Side-chain replacements in a minibinder against the Obg domain

The target is the Obg domain of the GTPase Obg from Novosphingobium aromaticivorans.

Target sequence: MHFLDQAKIFIRSGQGGPGAVSFRREKYVEYGGPDGGDGGKGGDIIFEAVTGLNTLIDFRYAQHFKAQRGHGGAGKNRTGAGGNDLVIKVPVGTQVLDDDRETVLLDLTEAGQREILLRGGDGGRGNASYKTSTNRAPRQHGPGWPGEEMYVWLRLKLL

Starting binder sequence: DDEEEEIARIMYIFRRFQRRLRETKNPKLILYWFRRYKKELSKSKDPEARRLLRRMERAVKKYLR

Predicted structure:
């Protein structure tokens, strides 16, 4: 059995989805008011300590972890779906360190412990949210905000 | 407008920092995240970025007291 107690991985939270530019279709009116909804939030990067793992060997074979992007907004003021979070399961006793191995960012000591390390990006505003008394038919939208990304070291503390 | 987009971007970085500051209790981690967001914000040439950096520095000093 091959035991591995350290691994370097790349993690990225999801980008927010774009807001929609949309206008209501109304009978006898070619020009309806704005109804584009906001984009969804990108997915988070979450670490979870589990009891069924006692080595970091799986991280030799999977080293890039990217959470899902949020979905775009839609007409009828519909907000886009959020991107799925990405849960990275590690053995109980795992530390997550910065790339330089100097700073312990997370210390996962108990089974079931979950910690968000990178939050996904916010969704972009749909054109409906830009409506003002002086701009009743906005064509503006937000593109969705980026998530965060970094390299980290996983280190399994030996008993 | 490019200027408006840049201001929105740096304000978003600042809001991410404020969230980290509220969620983080460990002084070493507060300084770690501060240095990380300071680096990201310092890439901007917009004068507003320097104002936000000064606000970040004040907030960290106040929080660590």
């Amino acid at each position: 059995m091959h035991f591995l107690d350290q691994a370097k991985i790349f993690i990225r939270s999801g980008q927010g989805g774009p807001g929609a530019v949309s206008f209501r279709r109304e009978k006898y009116v070619e020009y309806g008011g704005p109804d584009g909804g906001d984009g969804g939030k990108g997915g988070d990067i979450i670490f979870e300590a589990v009891t069924g793992l006692n080595t970091l060997i799986d991280f030799r074979y999977a080293q890039h972890f990217k959470a899902q992007r949020g979905h775009g907004g839609a007409g009828k003021n519909r907000t886009g779906a959020g991107g799925n979070d990405l849960v990275i399961k590690v053995p109980v006793g795992t530390q997550v360190l910065d790339d330089d191995r100097e700073t312990v960012l997370l210390d996962l000591t108990e089974a079931g412990q979950r910690e968000i390390l990178l939050r996904g990006g916010d969704g972009g505003r749909g054109n409906a949210s830009y409506k003002t008394s002086t701009n009743r038919a906005p064509r503006q939208h937000g593109p969705g905000w980026p998530g965060e990304e970094m390299y980290v070291w996983l280190r399994l503390k030996l008993l | 407008d490019d200027e408006e987009e840049e201001i929105a971007r740096i304000m978003y970085i600042f809001r991410r920092f404020q969230r980290r500051l509220r969620e983080t209790k460990n002084p070493k981690l507060i300084l770690y995240w501060f240095r990380r967001y300071k680096k990201e914000l310092s890439k901007s040439k917009d004068p507003e970025a320097r104002r936000l950096l000064r606000r970040m520095e004040r907030a960290v000093k106040k929080y660590l007291r």

Every structure and every verdict on binding here comes from computation, not from experiment.

The first trial, R20V in helix 1, is predicted to improve binding. The binder's Arg20 forms a salt bridge with target Glu148 and a hydrogen bond to the Leu117 backbone, whereas Val20 rests against target Arg119. A small nonpolar group may suit that positive neighbour better than another arginine. Binder Tyr12 also gains a backbone hydrogen bond to target Pro146, and binder Arg15 pairs with target Asp122, although helix 2 loses some contacts. The variant becomes the incumbent, the design on which further replacements are made.

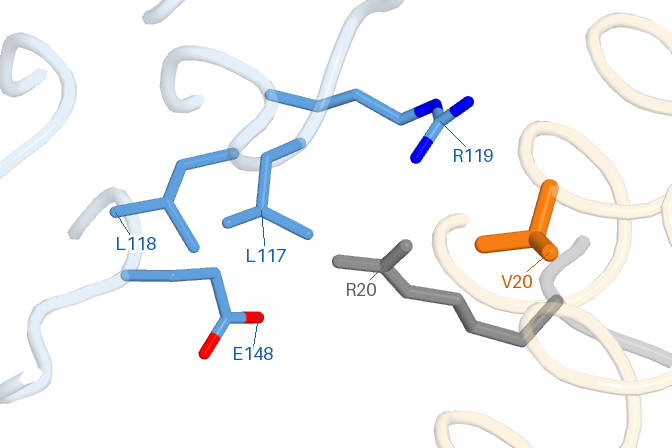
R20V, with the old side chain in gray, the new one in orange and target Leu117, Arg119 and Glu148 in blue. Only one of the repeated predictions is pictured each time, with dashes for its possible hydrogen bonds; the discussion ignores those that don't recur across predictions.

Trial 2 combines R16V/K28E/R36N/Y37S and is predicted to be strongly deleterious. Binder Arg16, Arg36 and Tyr37 converge on target Glu148, the arginines through salt bridges and the tyrosine through a hydrogen bond, and both arginines also bond to target backbone. Their shorter successors make no lasting contact. Dismantling this polar cluster is the likely cause, though no single replacement can be blamed.

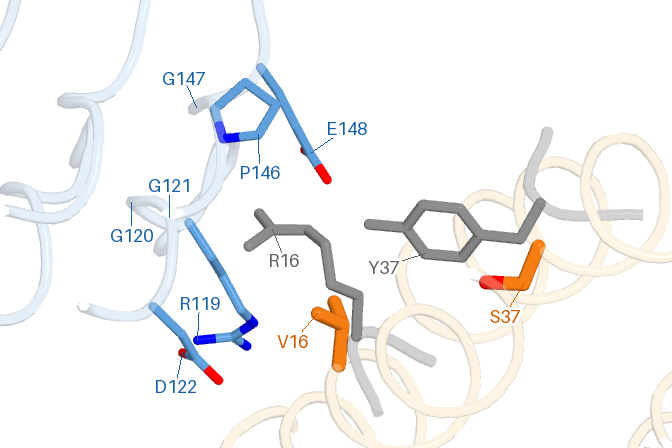
R16V and Y37S beside target Arg119, Gly120 and Glu148.

In trial 3, E5A/K28R/I30V/L31K is predicted to be beneficial. In helix 2, Lys28 only grazes target Val104, while Arg28, with its broad guanidinium group, packs against it. The other replaced positions have no stable target contact before or after. Binder Thr24 gains a hydrogen bond to target Arg119, while some helix 1 contacts lapse. Arg28 is a plausible contributor, but its effect is not isolated. All four replacements pass into the incumbent.

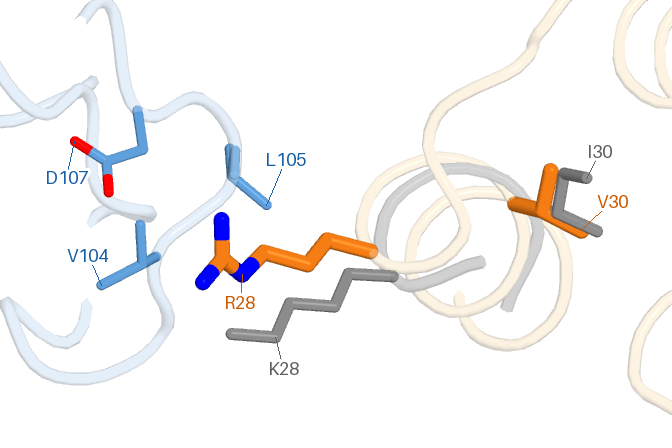
K28R and I30V with target Val104, Leu105 and Asp107.

A8W/Y12S/R28V/L29R, the fourth trial, is predicted to impair binding severely. Binder Trp8 spreads over the target loop around Trp145, but Ser12 lacks the hydrogen bonds that Tyr12 makes to the backbone of target Asp122 and Pro146. In helix 2, Val28 lets go of target Val104, and Arg29 trades leucine's packing against target Leu105 and Leu106 for a salt bridge with Glu115. The new contacts apparently cannot repay these losses.

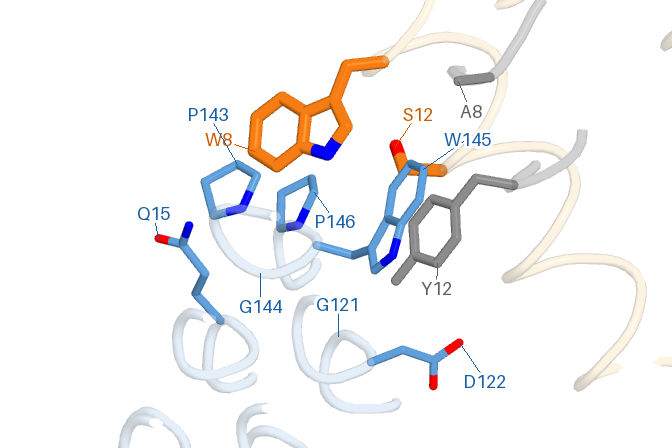
Y12S and A8W near target Asp122, Trp145 and Pro146.

For trial 5, A8W/R9L/Y12L/N26Y, the prediction is strongly deleterious. Binder Trp8 and Leu12 both lie against target Trp145 and Pro146, but a leucine side chain cannot form hydrogen bonds. In the binder's loop, Tyr26 engages target Glu115 in place of the bond from Asn26 to the target's Leu105 backbone, and position 9 stays out of contact. As in trial 4, binder Arg16 loses its bonds to the backbone of target Arg119 and Gly120. Nonpolar packing seems a poor substitute for these bonds, although Trp8, common to both trials, may itself be disruptive.

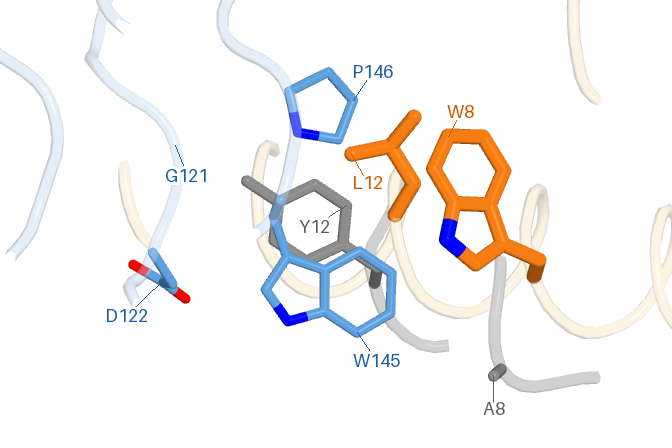
Y12L and A8W with target Asp122, Trp145 and Pro146.

Trial 6 places L52Q in helix 3 and is predicted to be neutral. Neither leucine nor glutamine has a steady partner on the target, which probably explains the indifference despite some shifted contacts at binder Arg16 and Arg19. The incumbent stays.

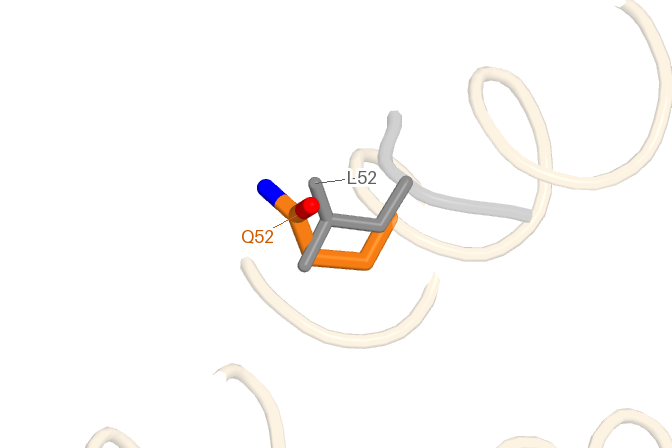
L52Q, with no target residue near enough to draw.

The replacements of trial 7, R16K/L29F/Y32N/R36K, are predicted to impair binding greatly. The variant cannot be placed reliably on the target, so only the old contacts offer clues. Lysine keeps the charge of binder Arg16 and Arg36, but may be unable to engage target Glu148 and nearby backbone together. The changes at binder Leu29 and Tyr32, which both cover target Leu105, could equally be responsible.

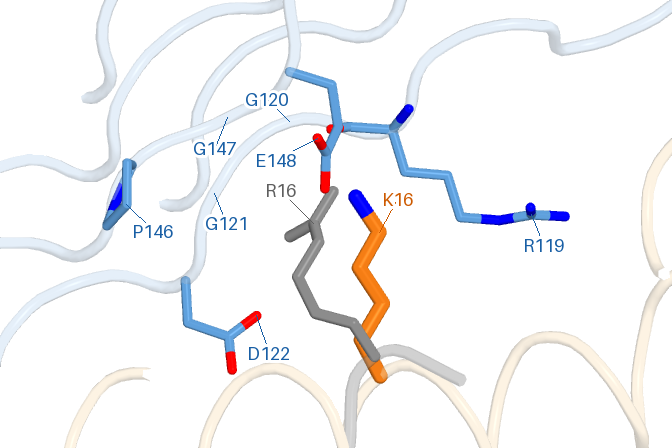
R16K laid onto the incumbent's pose, near target Arg119, Gly120 and Glu148.

Y32F alone, in trial 8, is predicted to leave binding about unchanged. Binder Tyr32 lies against target Leu105 and Met150, and Phe32 keeps both contacts while also touching Asp98. The ring appears sufficient for this nonpolar patch, with the hydroxyl dispensable. The incumbent retains tyrosine.

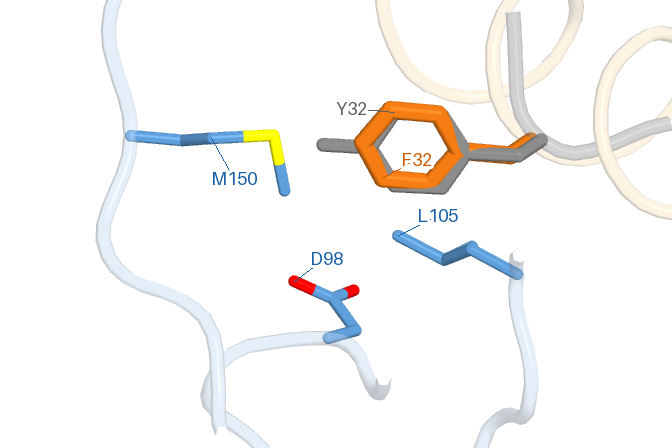
Y32F beside target Asp98, Leu105 and Met150.

Trial 9, D1S/D2P/R19G/Y32F, has a neutral predicted effect and is not adopted. The binder's first two residues do not engage the target, and Phe32 packs as before. Binder Arg19 leans on target Lys41 and Arg119, both positive like itself. Glycine removes the packing and the repulsion together, and these effects may cancel.

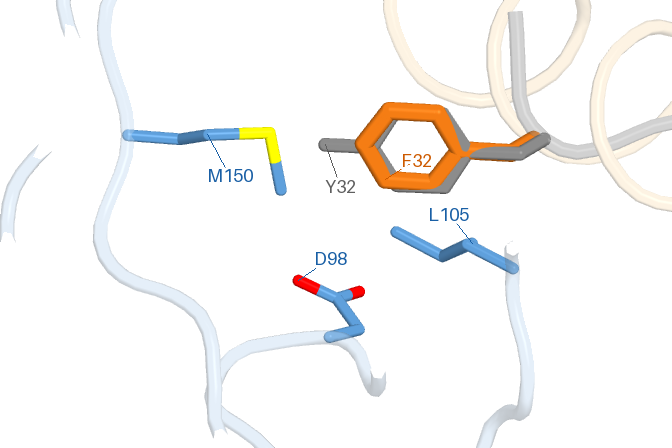
Y32F with target Asp98, Leu105 and Met150.

With R19G/E23D/Y32F/R51K in trial 10, predicted binding hardly moves. Binder Asp23, though shorter than glutamate, preserves the salt bridge to target Arg119, which Gly19 only brushes. Phe32 covers its usual patch, and position 51 is off the interface. Binder Thr24 loses its hydrogen bond to target Arg119, suggesting that this bond is not essential. The incumbent stands.

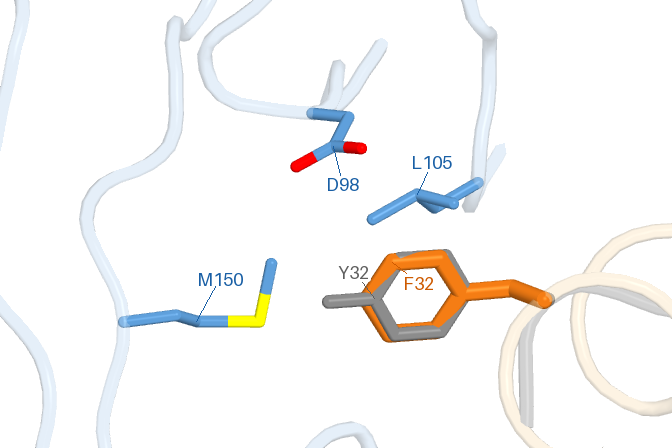
Target Asp98, Leu105 and Met150 around Y32F.

Trial 11 introduces D46H and is predicted to be neutral. This binder loop position makes no lasting target contact with either side chain, so its charge presumably matters little. The replacement is not kept.

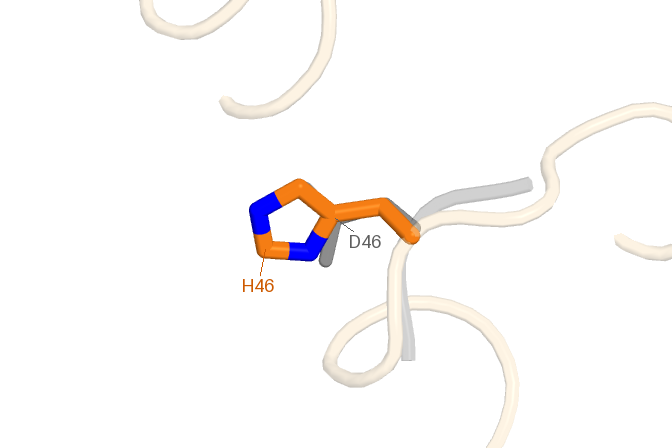
D46H, with no target residue within drawing range.

In trial 12, Y12F/L29V/Y32N/W33D is predicted to be highly deleterious. No dependable bound arrangement emerges, leaving the cause uncertain. Phe12 lacks the hydroxyl available for bonding to target backbone, and the nonpolar face of helix 2 shrinks. Where binder Trp33 rests on target Leu118 and Glu148, aspartate would set a negative charge beside a hydrocarbon and another acid.

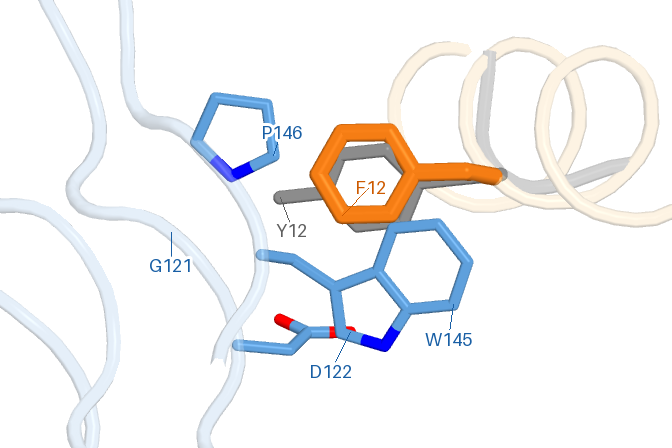
Y12F laid onto the incumbent's pose, near target Asp122, Trp145 and Pro146.

The single replacement of trial 13, R15M in helix 1, is predicted to impair binding. Binder Arg15 only skims target Asp122 and Trp145, and Met15 holds no contact. Binder Tyr12 also stops packing against target Pro146, while binder Arg19 pairs with target Asp122. A positive charge at position 15 may help near that acid, but such faint contacts do not fully explain the loss.

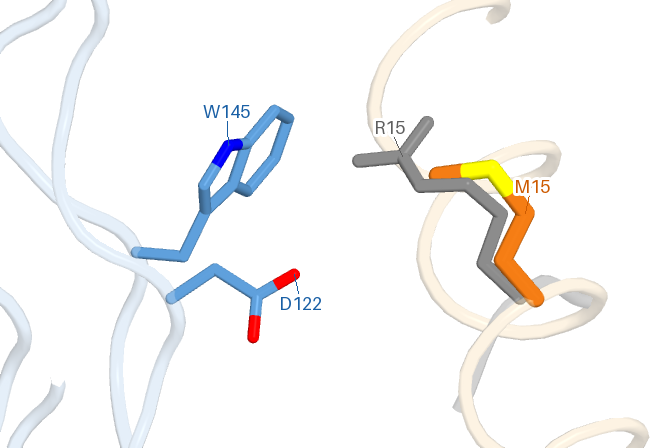
R15M beside target Asp122 and Trp145.

Trial 14 brings together D1S/R19G/E23D/Y32F, with a neutral prediction. Ser1 stays off the interface, Gly19 scarcely meets the target, and Phe32 preserves the ring packing. Binder Asp23 again pairs with target Arg119 as the bond from binder Thr24 lapses. Conserving the acid and the ring seems enough to match the incumbent, which remains in place.

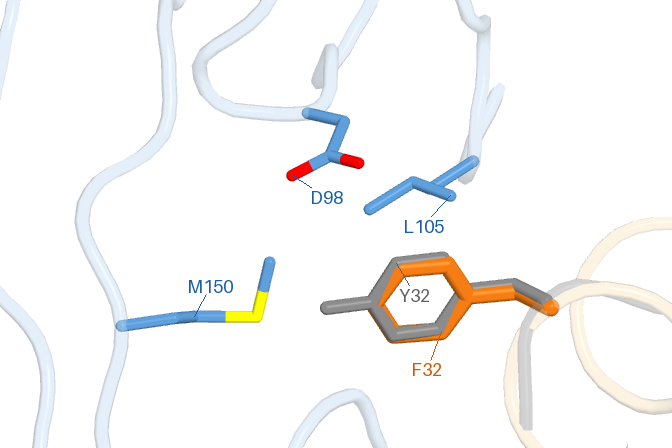
Y32F near target Asp98, Leu105 and Met150.

For A8F/R19Q/E23W/L29M, trial 15, a large impairment is predicted. Binder Phe8, like alanine, hardly reaches target Trp145. Gln19 forms a hydrogen bond with target Arg119, and Met29 adds target Leu117 to leucine's contacts. Trp23 lies on target Ile116 and Arg119 but forfeits glutamate's salt bridge, while binder Tyr12 and Arg16 each lose some packing. The missing charge pair or the added bulk may be responsible, but the contacts do not settle which.

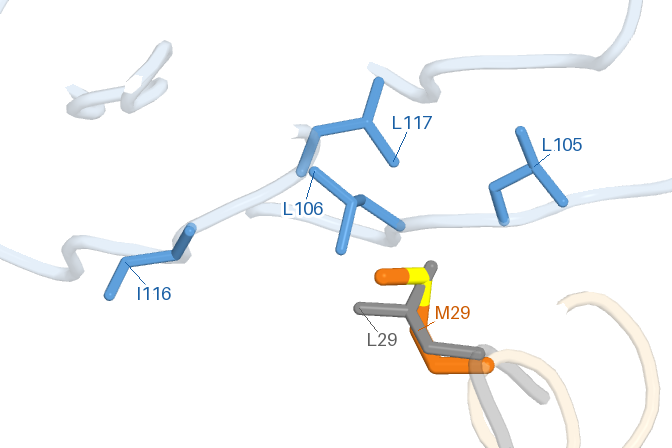
L29M among target Leu105, Leu106, Ile116 and Leu117.

Trial 16, R22G/Y32F/W33F/S44D, is predicted to be neutral and is not adopted. Binder positions 22 and 44 have no steady target partner, and Phe32 behaves as before. Phe33 keeps tryptophan's contact with target Leu118 while losing that with Glu148, so a smaller aromatic ring appears adequate here.

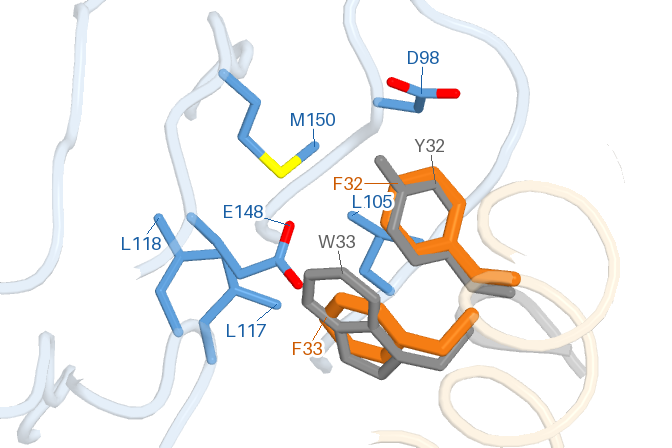
Y32F and W33F with target Leu105, Leu118, Glu148 and Met150.

The best design overall is the incumbent from trial 3, carrying E5A/R20V/K28R/I30V/L31K. It is predicted to bind far better than the starting design, and its interface is modelled with confidence.

Final binder sequence: DDEEAEIARIMYIFRRFQRVLRETKNPRLVKYWFRRYKKELSKSKDPEARRLLRRMERAVKKYLR

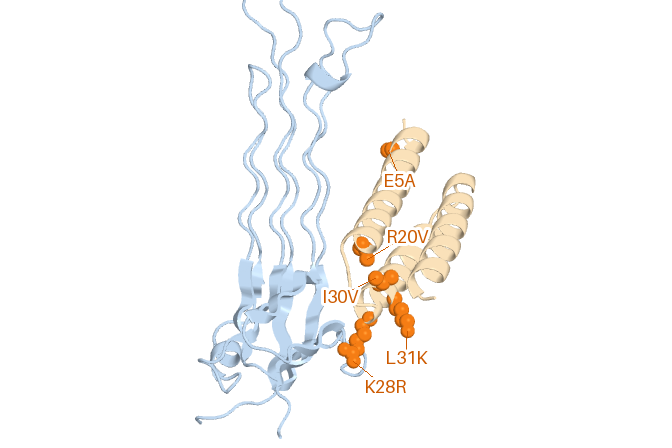
The whole final complex, with the target in pale blue, the binder in pale orange and side chains that differ from the start as orange spheres.

The predictions favor a binder that joins a polar core to a nonpolar flank, although much of the evidence comes from grouped replacements. In the core, binder Tyr12 bonds to the backbone of target Asp122 and Pro146, while binder Arg16, Arg36 and Tyr37 surround target Glu148. Arginine is also preferred to methionine at position 15. On the flank, binder Leu29 and aromatic rings at 32 and 33 cover target Leu105, Leu106, Leu118 and Met150, with binder Arg28 against target Val104. Near target Arg119, the predictions favor valine over arginine at binder position 20 and accept either acid at 23, while Arg19 appears dispensable. They disfavor combinations that shorten the core's hydrogen-bonding side chains, put polar groups on the nonpolar flank, or add bulky aromatics at binder positions 8 and 23.